Editing a nanobody against a DUF1801 protein

Let's begin with an aspartate. It sits on a loop of our target, a DUF1801 domain-containing protein from Deinococcus cavernae, and offers a binder both a negative charge and a backbone available for hydrogen bonding. Our binder is a nanobody. However believable they seem, all the structures and binding effects here are computed, not measured.

The target: MLFTQEEVNQRIQTDYEKLLRILPFEIREALKPVINDSEEVKIRFGRPLKIKHHGKWHKYDLVIRQDHLTDFRSRIDHIRDDNRAGIDGTGHRISRIPSADGKGTDGFNIRIARLYLISD

The starting nanobody: QVQLVETGGGLVQAGGSLRLSCAASGSTFSTYTMGWFRQAPGKEREFVATITRSGTGTYYADSVKGRFTISRDNGKNMVYLQMHSLKPEDTAIYYCAANRGLISDDPELFHYWGQGTQVTVSS

The two are predicted to dock like this:
């Protein structure tokens, strides 16, 4: 079945809300206005929060702390042996970034899925 | 959520000075990165300056560097653009803009905009 533009927009908005819900509050508020047009989010301990928008990386004046990583990890249900996780009912993908020594977590990458229109 | 109103525009002679103000209303002004953009007739909106949420980081377009100073007062919910050594090329509508913490010169990444104030620099 083909979807109308309004139905596609509703599904897209719901998917973004599911992603926002699992983000730590400070990061959620920063991303909320831009998430619909962002391709990727980079969260790395001790580095600025970054987003990819129209193929370019942009950074926030928010440096990622350990409590951000701990909070985000606690909201991810299952991380596979290949360091990948998803968000149920969405195409968004989360990759855990191991530390350089391979024994801990340095951060996360989030690939933001988009739903293409089929009928317009 | 944040509403922005620019004031301080006007007519000024080349070599003169002008100070633009932007009053922000709504919640949590200190959580916004602020910027100034300008648009001359028939041209694209152009980055002028941006300032981080705390005010400790400032960034300028090359065309205004050394002549313009952006500043903010988080206690008064104000952002300012102090302009010196004005040139006819600075003639434009100047817009105050805000985003949620991005350091950027890209107008697409600023989500809140004022209606603008006209600056005209005569020779």
């Amino acid at each position: 079945m083909l979807f109308t533009q309004e139905e596609v927009n509703q599904r897209i908005q719901t998917d973004y809300e599911k992603l926002l819900r699992i983000l730590p509050f400070e990061i959620r508020e920063a991303l909320k206005p831009v998430i619909n047009d962002s391709e990727e989010v980079k969260i790395r301990f001790g580095r600025p929060l970054k987003i990819k928008h129209h193929g370019k990386w942009h950074k926030y004046d928010l440096v990622i702390r350990q409590d951000h990583l701990t909070d985000f990890r606690s909201r991810i249900d299952h991380i596979r042996d290949d360091n990948r996780a998803g968000i149920d009912g969405t195409g968004h993908r989360i990759s855990r970034i191991p530390s350089a020594d391979g024994k801990g977590t340095d951060g996360f990458n989030i690939r933001i899925a988009r739903l293409y229109l089929i009928s317009d | 959520q944040v509403q922005l109103v620019e004031t301080g525009g006007g007519l000024v002679q080349a070599g003169g000075s002008l100070r633009l103000s932007c009053a922000a209303s709504g919640s949590t002004f200190s959580t916004y990165t602020m910027g100034w953009f300008r648009q001359a007739p028939g041209k694209e909106r152009e980055f002028v300056a941006t300032i981080t949420r705390s005010g400790t980081g400032t960034y300028y377009a090359d065309s205004v560097k050394g002549r313009f100073t952006i500043s903010r007062d988080n206690g008064k919910n104000m952002v300012y653009l102090q302009m010196h050594s004005l040139k006819p090329e600075d003639t434009a509508i100047y817009y105050c803009a805000a985003n949620r913490g991005l350091i950027s010169d890209d107008p697409e990444l600023f989500h809140y905009w004022g209606q603008g104030t006209q600056v005209t620099v005569s020779s």

We number each chain sequentially, without an antibody scheme, which makes that aspartate D61. The binder meets it with T52 and R53 from CDR2 and with G101 and I103 from CDR3. CDR3 also lies along the neighbouring target strand and reaches across to target A30, P33 and V34. Each step edits the baseline, meaning the best design so far, and is judged against it.

1. R100H+L102K+S104I, all in CDR3, is expected to hurt badly. In the baseline, R100 rests against target A30 and P33, L102 nestles among target I51, H58 and Y60, and S104 grazes that same H58. The variant cannot be placed reliably. Burying a charged lysine in the leucine's largely nonpolar niche is a plausible cause, but we cannot separate the three edits.

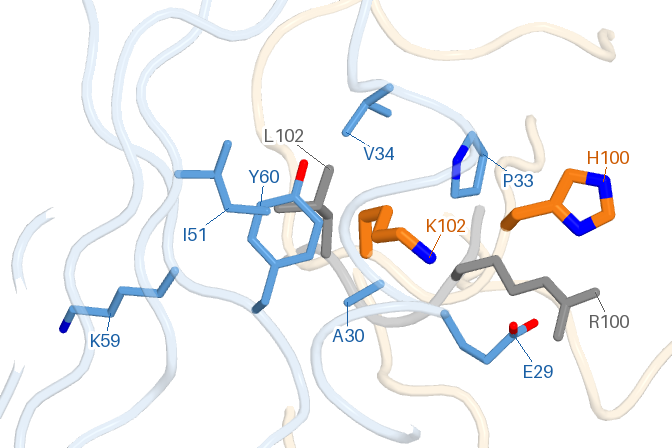
L102K+R100H near target A30, P33, I51 and Y60, with old side chains gray, new ones orange and target residues blue. Each close-up shows one of several predicted models, with close polar atoms joined by dashes; some don't hold up in repeat predictions, and the text doesn't count them.

2. T52W+R53N+S104K is also expected to hurt a great deal. Binder T52 packs against target D61, while R53 holds it with a salt bridge and hydrogen bonds. We get no trustworthy structure afterwards. Asparagine gives up the charge, tryptophan may crowd the site, and lysine puts a charge near target H58, so any of them could contribute.

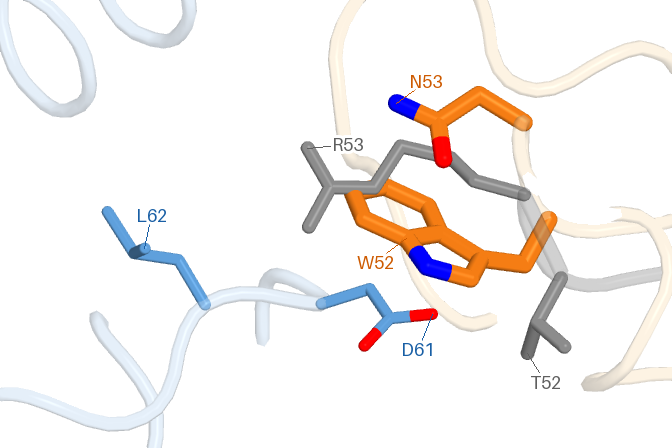
R53N+T52W beside target D61 and L62.

3. E108G should make little difference. This CDR3 glutamate hydrogen-bonds to target H54, and glycine keeps no lasting contact, so the bond appears dispensable. The baseline stays.

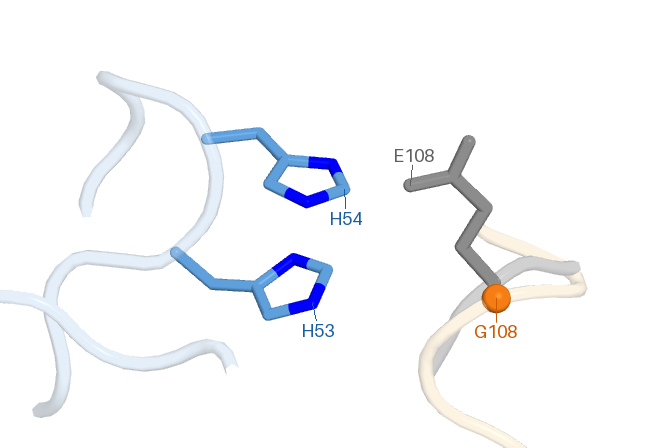
E108G with target H53 and H54.

4. With S104T+D106S+E108G, predicted binding is about level. In CDR3, T104 now hydrogen-bonds to target H58 and packs against it. S106 brushes H58, where the aspartate had no stable contact, and G108 trades the bond to target H54 for a faint touch on H53. Gains and losses may cancel, and we carry nothing forward.

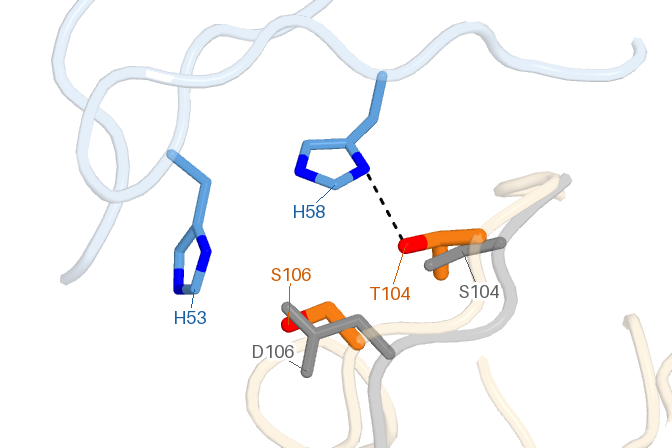
S104T+D106S near target H53 and H58.

5. G101R alone is expected to hurt severely. This CDR3 glycine makes a main-chain hydrogen bond with the backbone of target D61, and with arginine no convincing complex emerges. Backbones this close probably leave no room for a long side chain.

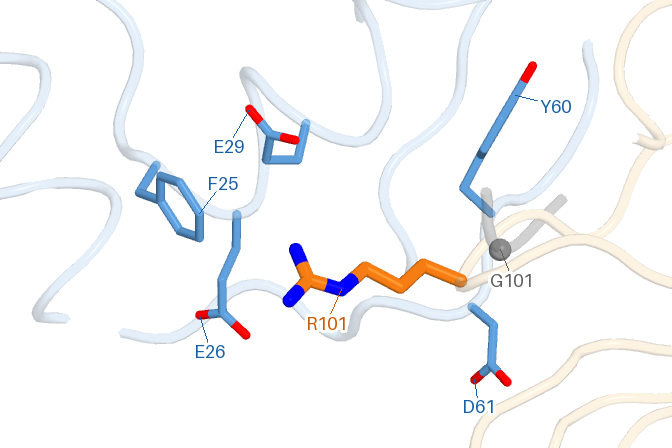
G101R amid target F25, E26, E29, Y60 and D61.

6. We expect L102R+S104I+D106K to hurt greatly. The binding arrangement becomes uncertain, so we have only the old contacts to go on. Of these CDR3 residues, only L102 is firmly engaged, against target I51, H58 and Y60. A charge there is again suspect, although S104I is also shared with step 1.

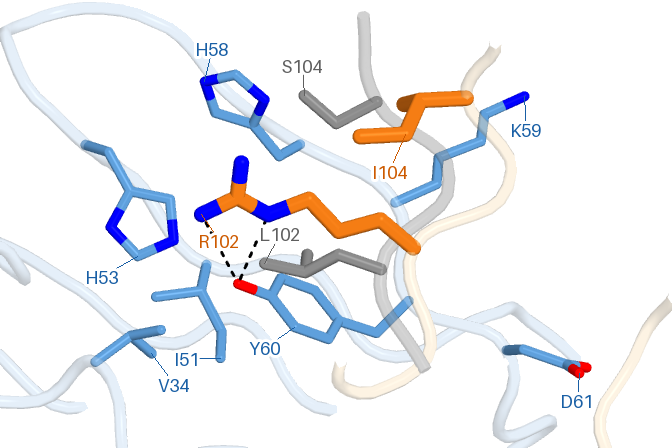
L102R+S104I by target I51, H53, H58 and Y60.

7. G101A+S104R+H111F is expected to hurt heavily, and gives no dependable model of the complex. Even a methyl group may disturb the backbone pairing with target D61. But arginine also adds bulk near target H58, and phenylalanine replaces the CDR3 histidine lying on target P33 and V34, so the cause stays open.

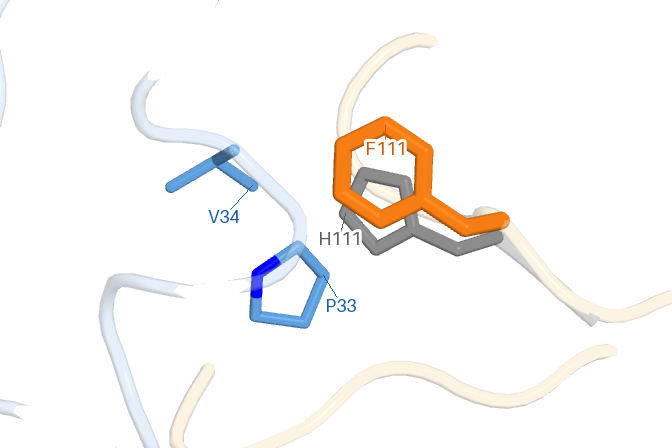
H111F, laid onto the earlier design's pose, beside target P33 and V34.

8. S104T by itself is expected to help. Serine only skims target H58, whereas threonine hydrogen-bonds to it. Both carry a hydroxyl, but threonine's branching methyl may hold it in a useful orientation. The companion edits in step 4 apparently masked this benefit. T104 joins the baseline.

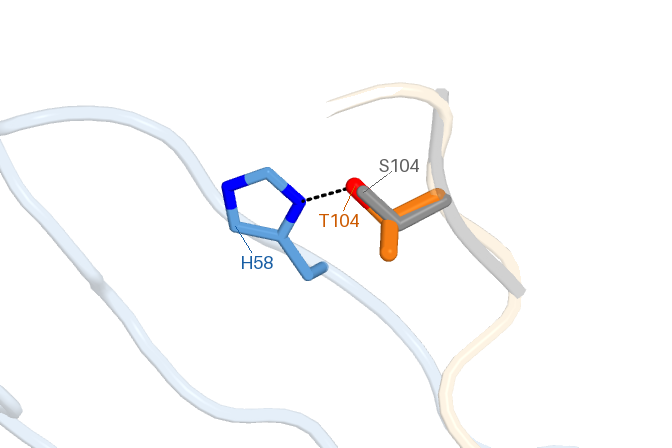
S104T next to target H58.

9. G101D is expected to hurt sharply. Glycine's backbone bond to target D61 gives way to a complex we cannot model with confidence. Aspartate might repel D61, but positive arginine fares poorly too, so the likelier common reason is a need for glycine's small size or backbone freedom.

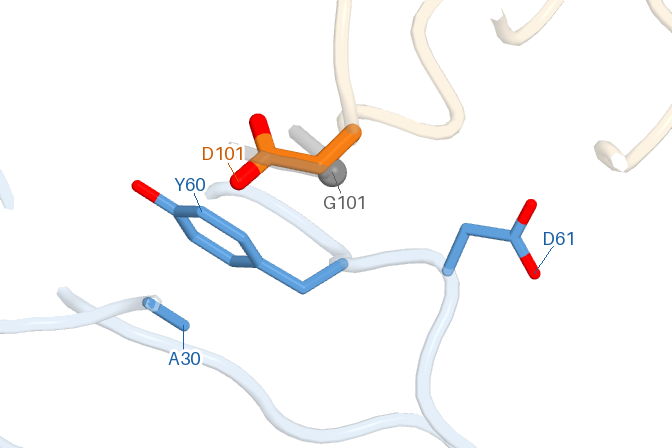
G101D near target A30, Y60 and D61.

10. H111Q should help predicted binding. At this position, late in CDR3, histidine and glutamine both lie against target P33. A flexible amide may fit more comfortably than a ring, but the contacts do not explain the gain. We keep Q111 alongside T104.

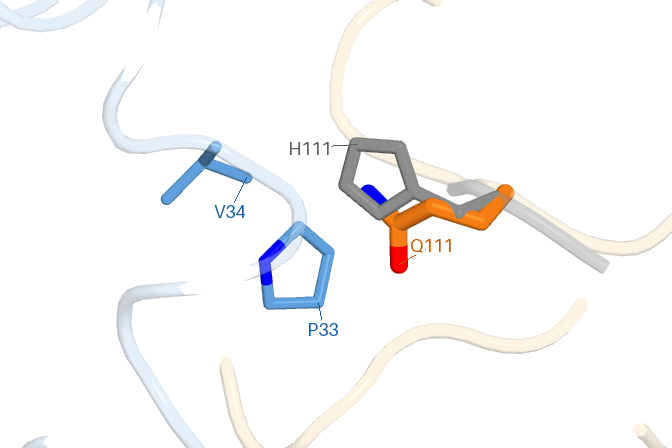
H111Q with target P33 and V34.

11. T33V, in CDR1, is expected to be neutral. Threonine and valine have similar shapes, and each only brushes target D61, so the hydroxyl seems to add little here. The baseline keeps T33.

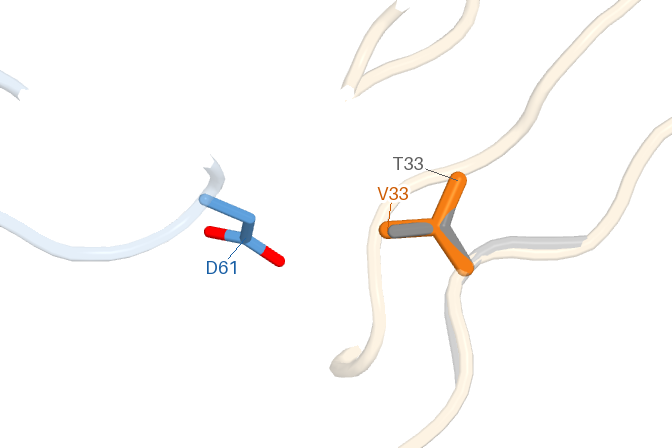
T33V beside target D61.

12. Together, T52S+T104V+L109P is expected to hurt a lot, and leaves the binder's placement unresolved. Serine trims a side chain resting on target D61, and valine lacks the hydroxyl that bonds to target H58. Proline replaces a CDR3 leucine that covers target V34, H53 and H58, and may also distort the loop. We cannot divide the loss among them.

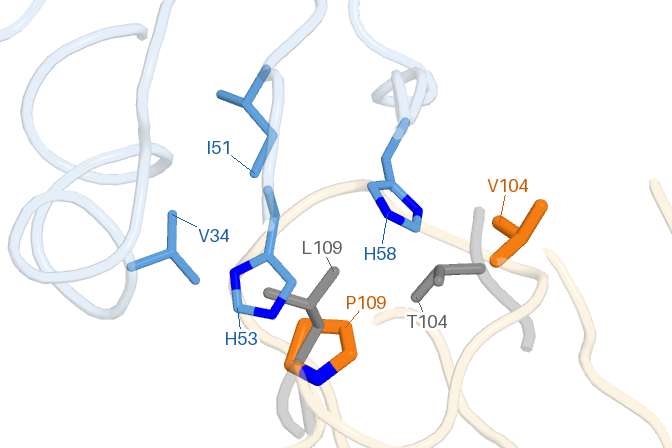
T104V+L109P, laid onto the earlier design's pose, near target V34, I51, H53 and H58.

13. T31I+E108G+F110W is expected to help. Binder positions 31, in CDR1, and 110, in CDR3, make no persistent target contact before or after, and G108 gives up hydrogen bonds to target H53 and H54. The new contact appears elsewhere, as binder R100 settles against target E29. Perhaps CDR3 shifts, though no single edit can take the credit. All three enter the baseline.

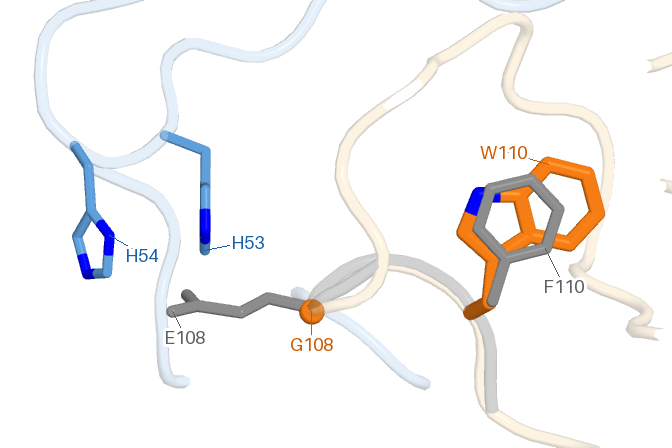
E108G+F110W with target H53 and H54.

14. On its own, T104V is expected to hurt badly. Valine still packs against target H58, and binder I103 even gains contact with target K59, but the hydrogen bond to H58 is gone. Because the shape hardly changes, this points to the hydroxyl. Notice that the same swap is neutral at binder position 33: a hydroxyl's value depends on having a partner.

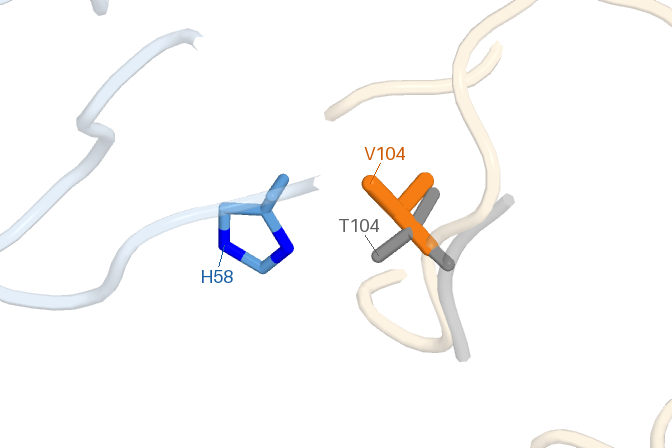
T104V next to target H58.

15. We expect R53S+R100Y+D105L to hurt. Each edit removes a salt bridge: R53 to target D61, R100 to target E29, and D105 to target K56. Serine scarcely reaches D61, tyrosine retains only the packing on target P33, and leucine finds no steady partner. Lost charge pairing is the likely cost, though the bridges need not matter equally.

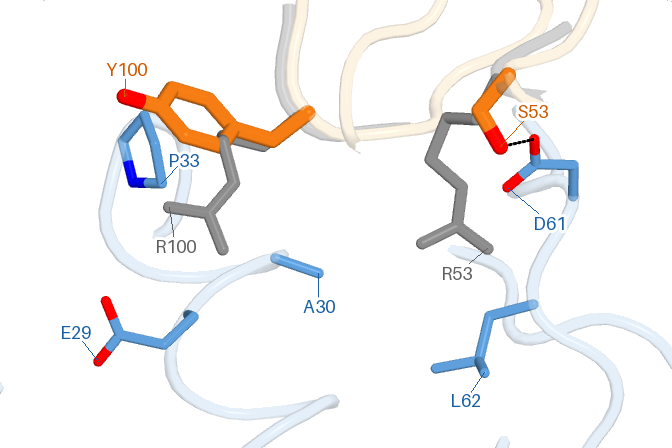
R100Y+R53S near target E29, P33 and D61.

16. D105G is expected neither to help nor to hurt. Glycine drops the CDR3 salt bridge to target K56 and makes no lasting contact in its place. That bridge seems to contribute little, which suggests the loss in step 15 comes mainly from replacing one or both arginines. The baseline keeps D105.

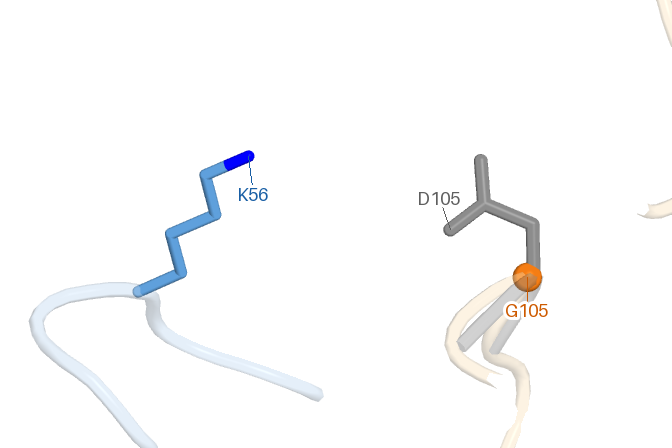
D105G beside target K56.

So our best design is the baseline from step 13, carrying T31I+S104T+E108G+F110W+H111Q. It is predicted to bind far better than the starting nanobody, and its interface is modelled with confidence.

Its sequence: QVQLVETGGGLVQAGGSLRLSCAASGSTFSIYTMGWFRQAPGKEREFVATITRSGTGTYYADSVKGRFTISRDNGKNMVYLQMHSLKPEDTAIYYCAANRGLITDDPGLWQYWGQGTQVTVSS

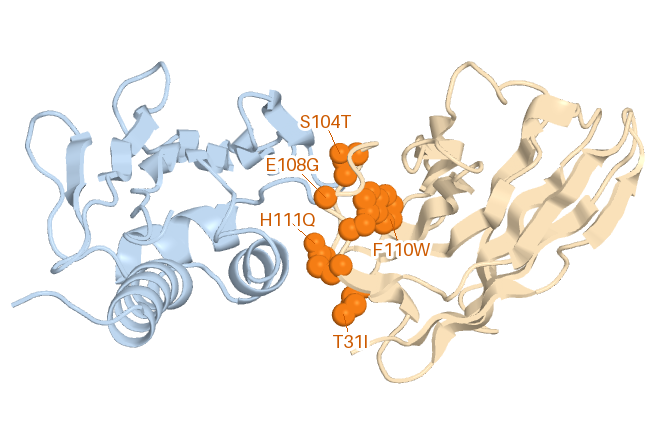
The whole final complex, with the target pale blue, the binder pale orange and the side chains that differ from the start as orange spheres.

What, then, does this target want? The predictions favor a CDR3 that pairs its backbone with target K59 and D61, through binder I103 and G101. The clearest side-chain preferences are glycine at binder position 101 and threonine at 104, whose hydroxyl meets target H58. Around these, the favored binder sets hydrophobic L102 against target I51, H58 and Y60, and L109 against target V34, H53 and H58. It also keeps compact T52 beside target D61, and arginines at 53 and 100 facing target D61 and E29. Support for those choices is less direct, since they change only in combinations. Glutamine is preferred to histidine at binder position 111, while the polar contacts of binder D105 and E108 look optional.

The predictions argue most directly against putting a larger, charged residue at binder position 101 or removing the hydroxyl at 104. More tentatively, they argue against a positive charge at 102, a proline at 109, and giving up the arginines that meet the target's acidic residues.